Designing a minibinder against E2 family protein E

An arginine stands on one strand of E2 family protein E, from Actinomycetes, at a site it shares with methionines, prolines and several acidic residues. This protein is the target for a helical minibinder of 63 residues.

Target sequence: MDLPAEDHAYLSREGYAYDVFDEDGMLCVQLNDVALPRGLNTARADILLRLAPLYPDVPPDMWWMAPAVTTARGAVIPATEQQETHRGRAWQRWSRHLPPDAWLAGTDSLESYLALIRTELREAAGATA

Starting binder sequence: DDKMHDFLVSLVKLNDPEKWDFYFKQIPKKLQKRVYDYIKKNARTKAEKEMFEGIKKLYKALQ

That arginine is the target's R93. Every structure and effect on binding here is a prediction model's presumably reasonable guess, and none is measured. Each step mutates the working design, meaning the best binder so far, and is compared with it. The starting binder cannot be placed on the target with confidence, so what its residues touch is unknown.

1. What does Q26I do in the binder's second helix? It trades a polar glutamine for a branched, nonpolar isoleucine. Predicted affinity falls, and the starting sequence remains the working design. The mutant has no dependable placement either, so no contact explains the loss.

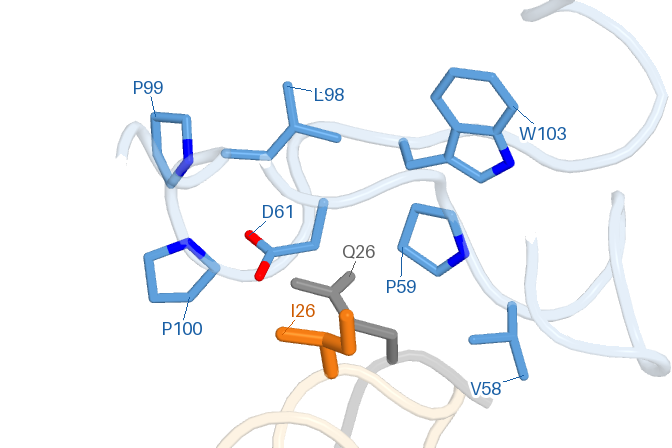
Q26I is shown with target residues including V58, P59 and L98, with the old side chain gray, the new one orange and the target's residues blue. The close-ups each come from a single predicted structure, whose polar contacts are dashed; the description keeps to bonds found in a majority of the models.

2. How does the first helix respond to the charge reversal K13D? A long, positive lysine with no known partner becomes a short, negative aspartate. The mutation is computed to be unfavorable and is dropped. The binder's position stays uncertain, though aspartate's poor fit to helices may play a part.

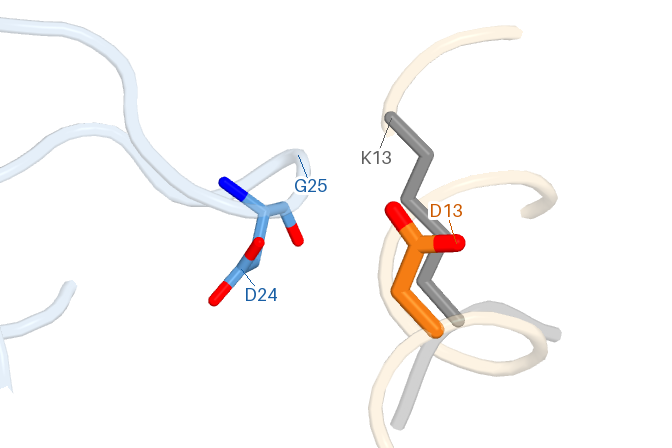
K13D appears with the target's D24 and G25.

3. What happens when K3F is paired with P28N? A first-helix lysine becomes aromatic, and a loop proline becomes a more flexible asparagine. The pair brings a predicted loss. With no trustworthy interface before or after, the cost cannot be assigned to either mutation.

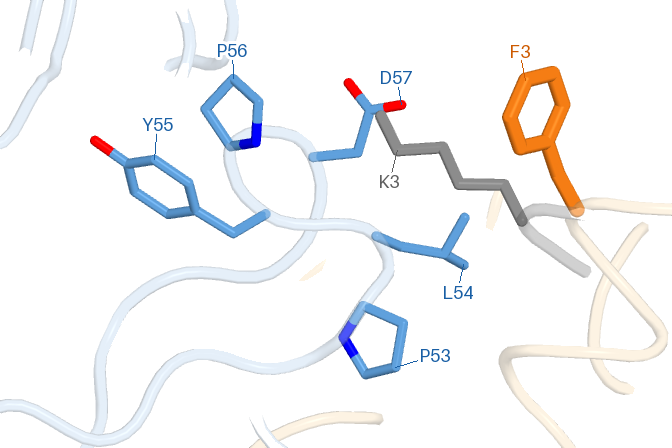
K3F is drawn with the target loop from P53 to D57.

4. Does it matter which ring carries a hydroxyl, as F7Y and Y23F change together? The first helix gains the group and the second gives it up, while both positions stay aromatic. This variant is inferior by the score. Its placement is unresolved, and the effects of the two mutations cannot be separated.

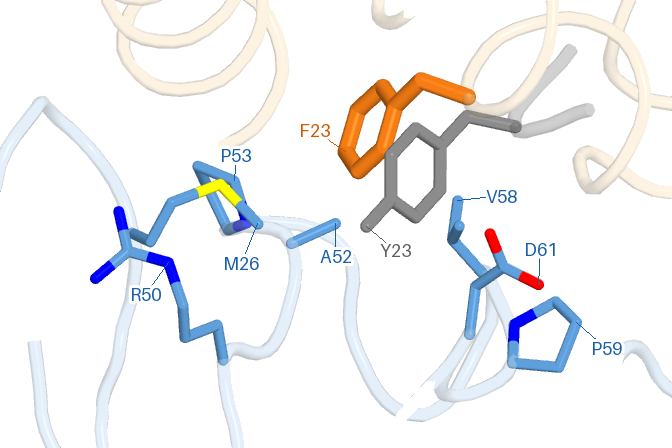
Y23F is shown among target residues including M26, A52, V58 and D61.

5. What about K3E with Y23L? One reverses a charge early in the first helix, and the other replaces a second-helix tyrosine with a smaller, aliphatic leucine. Together they are predicted to destabilize the complex. There are no reliable contacts to show whether charge or shape is responsible.

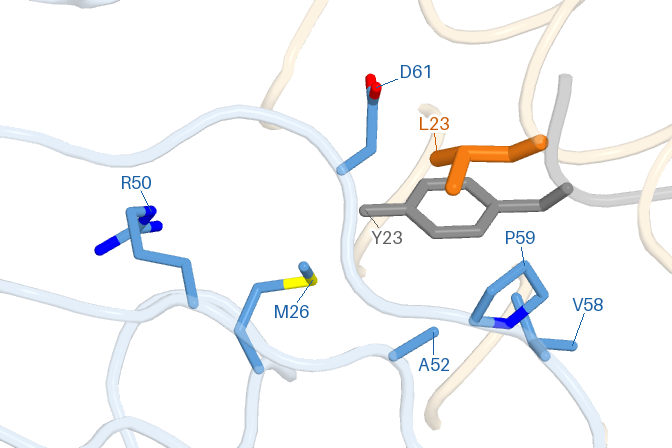
Y23L is seen with target residues including M26, R50 and V58.

6. How do the larger rings of F7W and Y23W fare? Tryptophan offers more surface than the binder's phenylalanine or tyrosine, and it also needs more room. Predicted affinity falls. The added bulk leaves the binder without a definite position, and the cause of the loss is unclear.

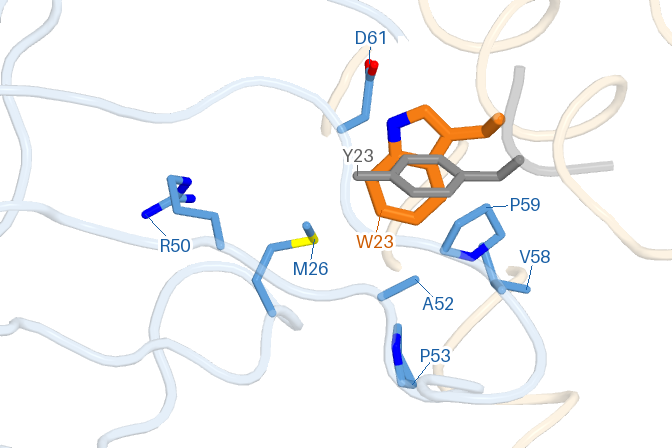
Y23W appears with target residues including M26, P53 and D61.

7. What comes of combining D6W, S10Q and F22K? The binder's first helix exchanges an acid for a large ring and a serine for a longer amide, while its second exchanges a ring for a positive charge. The combination is computed to be unfavorable. The modelled arrangement is too uncertain to suggest why.

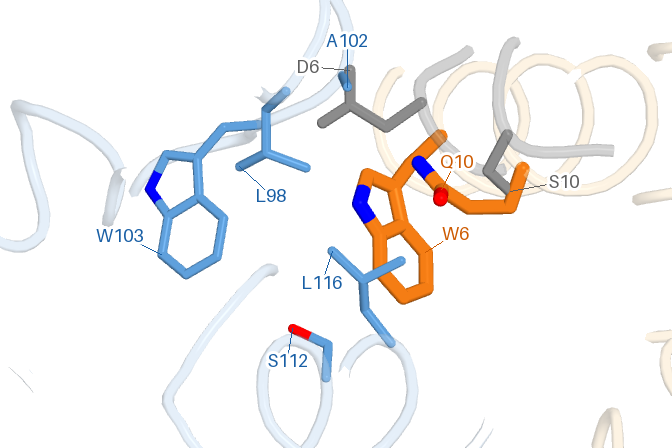
D6W and S10Q are shown with target residues including L98, W103 and L116, the old binder overlaid on the new pose.

8. What does S10N do alone? The first-helix serine becomes asparagine, still polar but somewhat larger. The result is a predicted loss. No contacts can be trusted here, although asparagine's low preference for helices is one possible contributor.

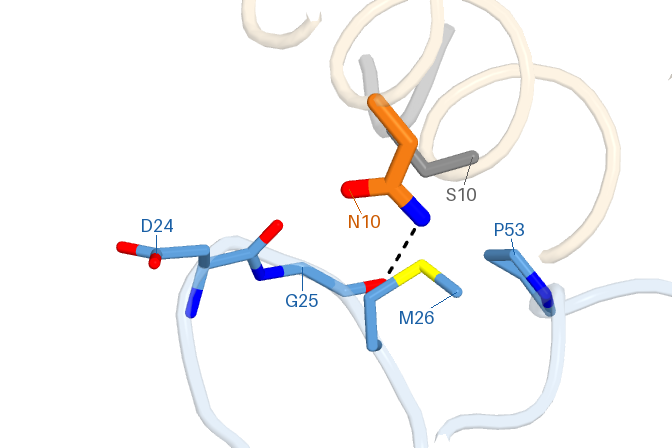
S10N is drawn with the target's D24, G25, M26 and P53.

9. How does the binder take K13L, F22M and I27F? These remove a first-helix charge, turn a second-helix ring into a flexible chain and put a ring in the following loop. By the score, the variant is inferior to the working design. It has no settled interface from which to read a reason.

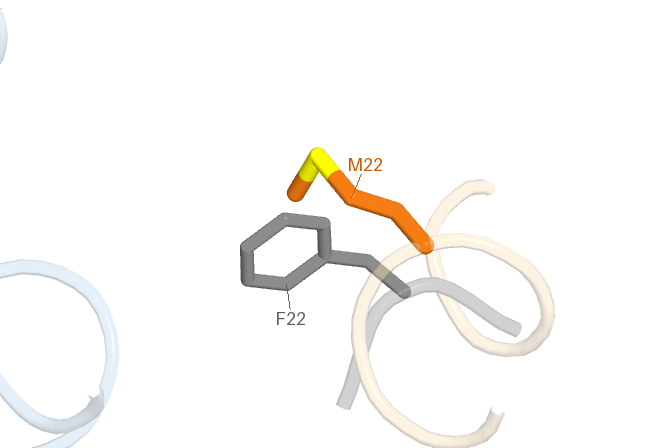
F22M is shown with the old binder overlaid on the new pose and no target residue near enough to draw.

10. What is the effect of F7L, Q26I and I27W? The first helix loses a ring, while the end of the second helix and the adjoining loop gain nonpolar surface. Predicted affinity falls, so the starting sequence is still the working design. The binder's placement remains doubtful, and Q26I, though unfavorable alone in step 1, need not account for the whole loss.

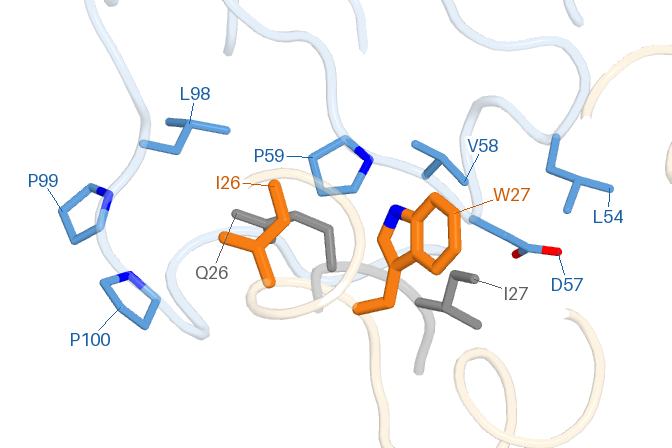
Q26I and I27W appear with target residues including L54, V58, P59 and L98.

11. What follows from L14K, K19L and Q26S? The first helix trades a leucine for a lysine, and the second makes the opposite trade and shortens a glutamine to serine. None of the old residues has a known partner. Predicted affinity rises sharply, and all three mutations enter the working design.

The binder now takes a well-defined position. Its K14 forms a salt bridge with the target's D24, despite lying near the like charge of target R50. Its L19 rests against target M62, and its S26 against target V58 and P59. Plausibly, a charge now sits where an acid can answer it and a nonpolar chain where a methionine can cover it, but no single mutation can be given the credit.

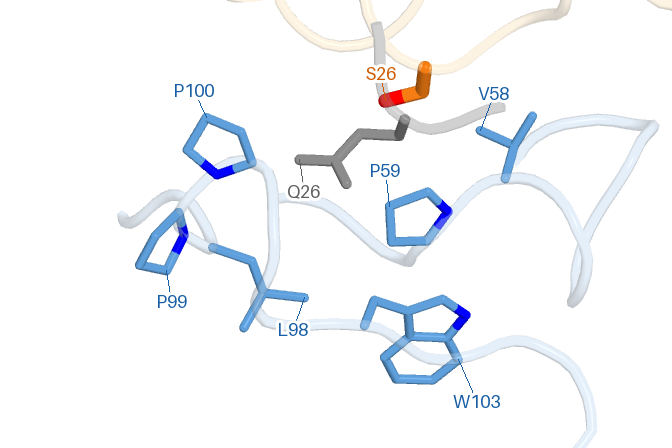
Q26S is shown with target residues including V58, P59 and L98.

12. Do P28S and G54R make a difference? Neither the binder's loop proline nor its fourth-helix glycine keeps a consistent contact with the target. The pair gives a predicted gain and is carried forward.

The new serine and arginine have no lasting target partners either. Elsewhere, binder L19 adds contact with target D61, while binder S26 loses target V58. Replacing glycine may steady the fourth helix, but the contacts do not clearly explain the gain, and either mutation could contribute.

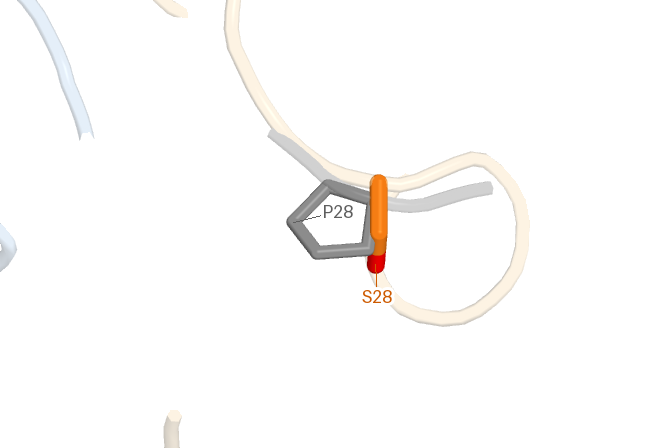
P28S is shown with no target residue close enough to be drawn.

13. What happens when E18A and L31V shorten two side chains? E18, in the binder's second helix, lies against the target's M62 and H97, forms a salt bridge with R93 and hydrogen-bonds to H97. L31, in the third helix, only grazes target L54. The predicted loss is large, and neither mutation is kept.

A18 retains only the contact with M62, and V31 has no regular partner. The first helix also rearranges its contacts: binder M4 leaves target A52, P53 and V58, while binder K3, F7 and K14 gain packing against target L54, A52 and D24, respectively. Losing the glutamate's polar links is the likeliest cause, although it is not tested alone.

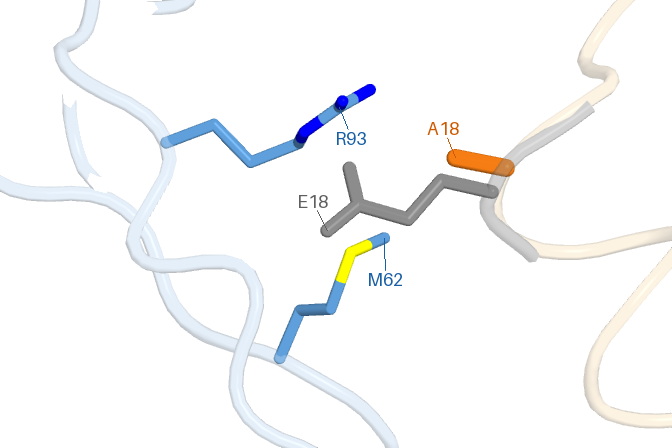
E18A appears with the target's M62 and R93, the old binder overlaid on the new pose.

14. How do D1W, D16E and Y23W play out? The binder's D1 brushes target L54, and its loop residue D16 pairs with target R93 while sitting near the negative E84. Its Y23 nestles against the target's M26, A52, V58 and D61. The set is predicted to destabilize the complex greatly. The binder no longer has a reliable position, so new contacts are unknown. Tryptophan may be too large for the tyrosine's space, or the longer acid may upset the pairing with R93.

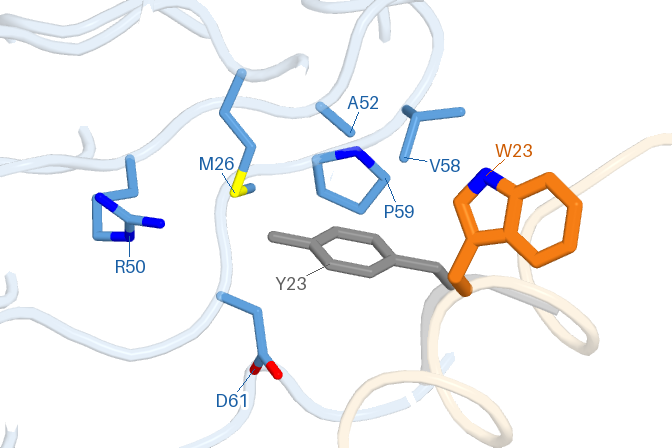
Y23W is drawn with target residues including M26, A52, V58 and D61, the variant overlaid on the earlier design's pose.

15. What do K3R, D16N and L19K do together? The binder's K3 lightly touches target M1 and P53, its D16 bridges to target R93, and its L19 lies on target D61 and M62. Predicted affinity falls steeply, and the placement becomes uncertain. Asparagine cannot form the salt bridge, and lysine returns a charge to the spot beside the methionine. Either seems a likelier cause than the conservative change at position 3.

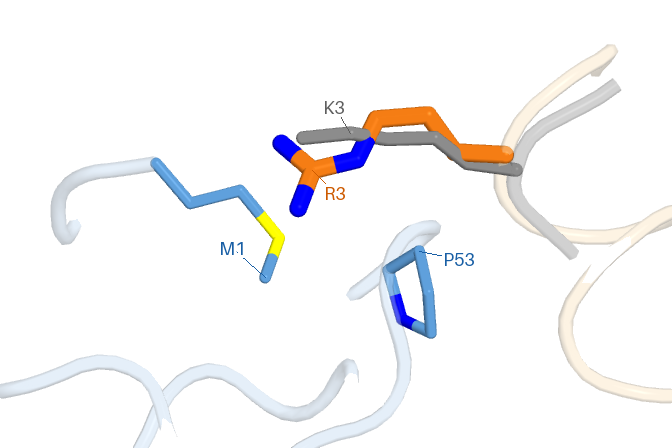
K3R is shown with the target's M1 and P53.

16. Where do K14R, K40A and T45S lead? The binder's K14 holds the salt bridge to target D24, whereas its third-helix K40 and loop T45 have no persistent target contacts. The trio is computed to be unfavorable and is set aside. R14 lacks the bridge and lies close to the target's positive R50, while A40 and S45 find no partner. This suggests that the shape and reach of the positive side chain matter, though the other two mutations could act through the fold.

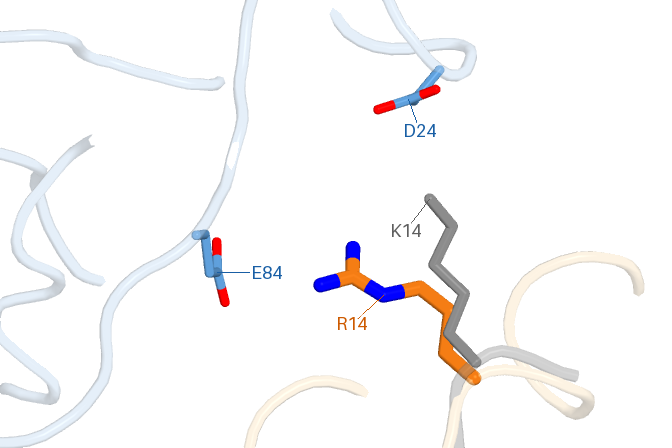
K14R appears with the target's D24 and E84.

17. What results from F7M, E18R and F22I? The binder's F7 presses on target M26 and P53, its E18 engages target R93, H97 and M62, and its F22 covers target P59, P60, D61 and H97. The variant is far inferior by the score, and its interface cannot be modelled with confidence. An arginine facing R93 would probably turn attraction into repulsion. Removing two flat rings, which generally stack well on prolines, may add to the cost.

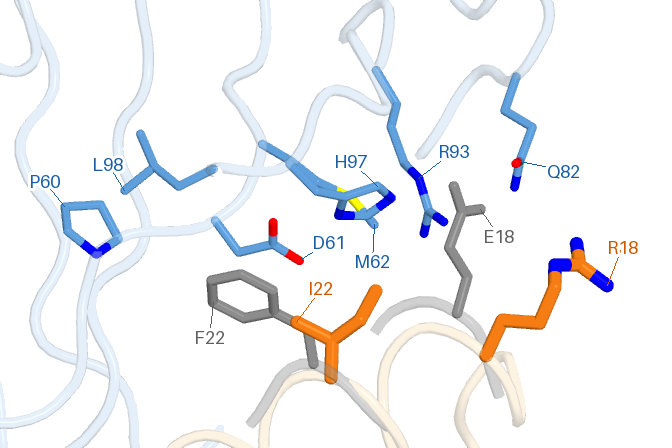
E18R and F22I are shown with target residues including P60, R93 and H97, the variant overlaid on the earlier design's pose.

18. How does D16Y fare alongside Y23L? The binder's aspartate sits near both R93 and E84 of the target, and its tyrosine meets target M26, A52, V58 and D61. A large predicted loss follows, with no dependable placement left. Tyrosine at position 16 would ease any repulsion from E84 but forfeit the salt bridge to R93, and leucine may fill the space at 23 less well than a ring. The two effects cannot be told apart.

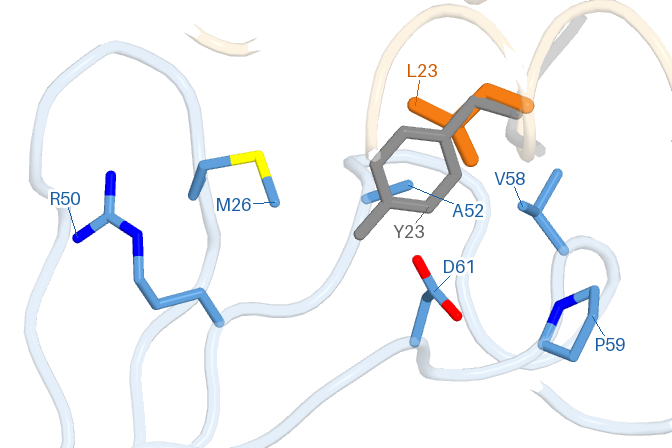
Y23L is drawn with target residues including M26, A52 and V58.

19. What does Y23F do by itself? It removes only the hydroxyl from the binder ring that lies against target M26, A52, V58 and D61. Predicted affinity rises, and the mutation joins the working design.

F23 keeps the same partners, and binder F7 gains contact with target G25. The largely nonpolar patch probably suits a plain ring better than a hydroxyl that must shed water to fit. The same mutation is part of a predicted loss in step 4, but there it comes with F7Y, in a binder that has no defined position.

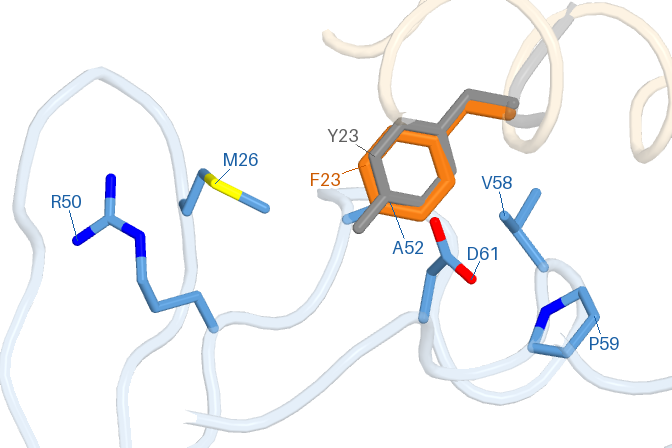
Y23F is shown with target residues including M26, A52, V58 and D61.

The best design overall comes from step 19 and carries L14K, K19L, Y23F, Q26S, P28S and G54R. It is far superior to the start by the score, and its interface is predicted with confidence.

Final binder sequence: DDKMHDFLVSLVKKNDPELWDFFFKSISKKLQKRVYDYIKKNARTKAEKEMFERIKKLYKALQ

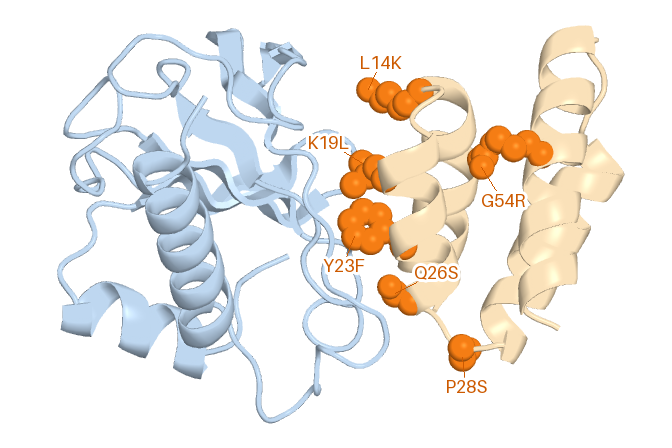
The whole final complex is shown with the target pale blue, the binder pale orange and the side chains that differ from the start as orange spheres.

What, then, does this target want from a binder? The predictions favor a nonpolar face built from the first two helices. On the first, binder M4 meets target A52, P53, L54 and V58, and binder F7 meets target G25, M26 and P53. On the second, binder L19 lies on target D61 and M62, binder F22 spans target P59 to D61, H97 and L98, and the small S26 fits against target P59. At binder position 23, facing target M26, A52, V58 and D61, phenylalanine is favored over tyrosine, the only preference at this interface isolated by a single mutation.

Around that face, the predictions favor matched charges: lysine at binder position 14 for target D24, and aspartate at 16 and glutamate at 18 for target R93. They disfavor variants that alter those acids, put arginine at 14, restore lysine at 19, remove the rings at 7 and 22, or place leucine or tryptophan at 23. Each of those warnings comes from mutations made in groups, so it is firmer for the combination than for any one residue.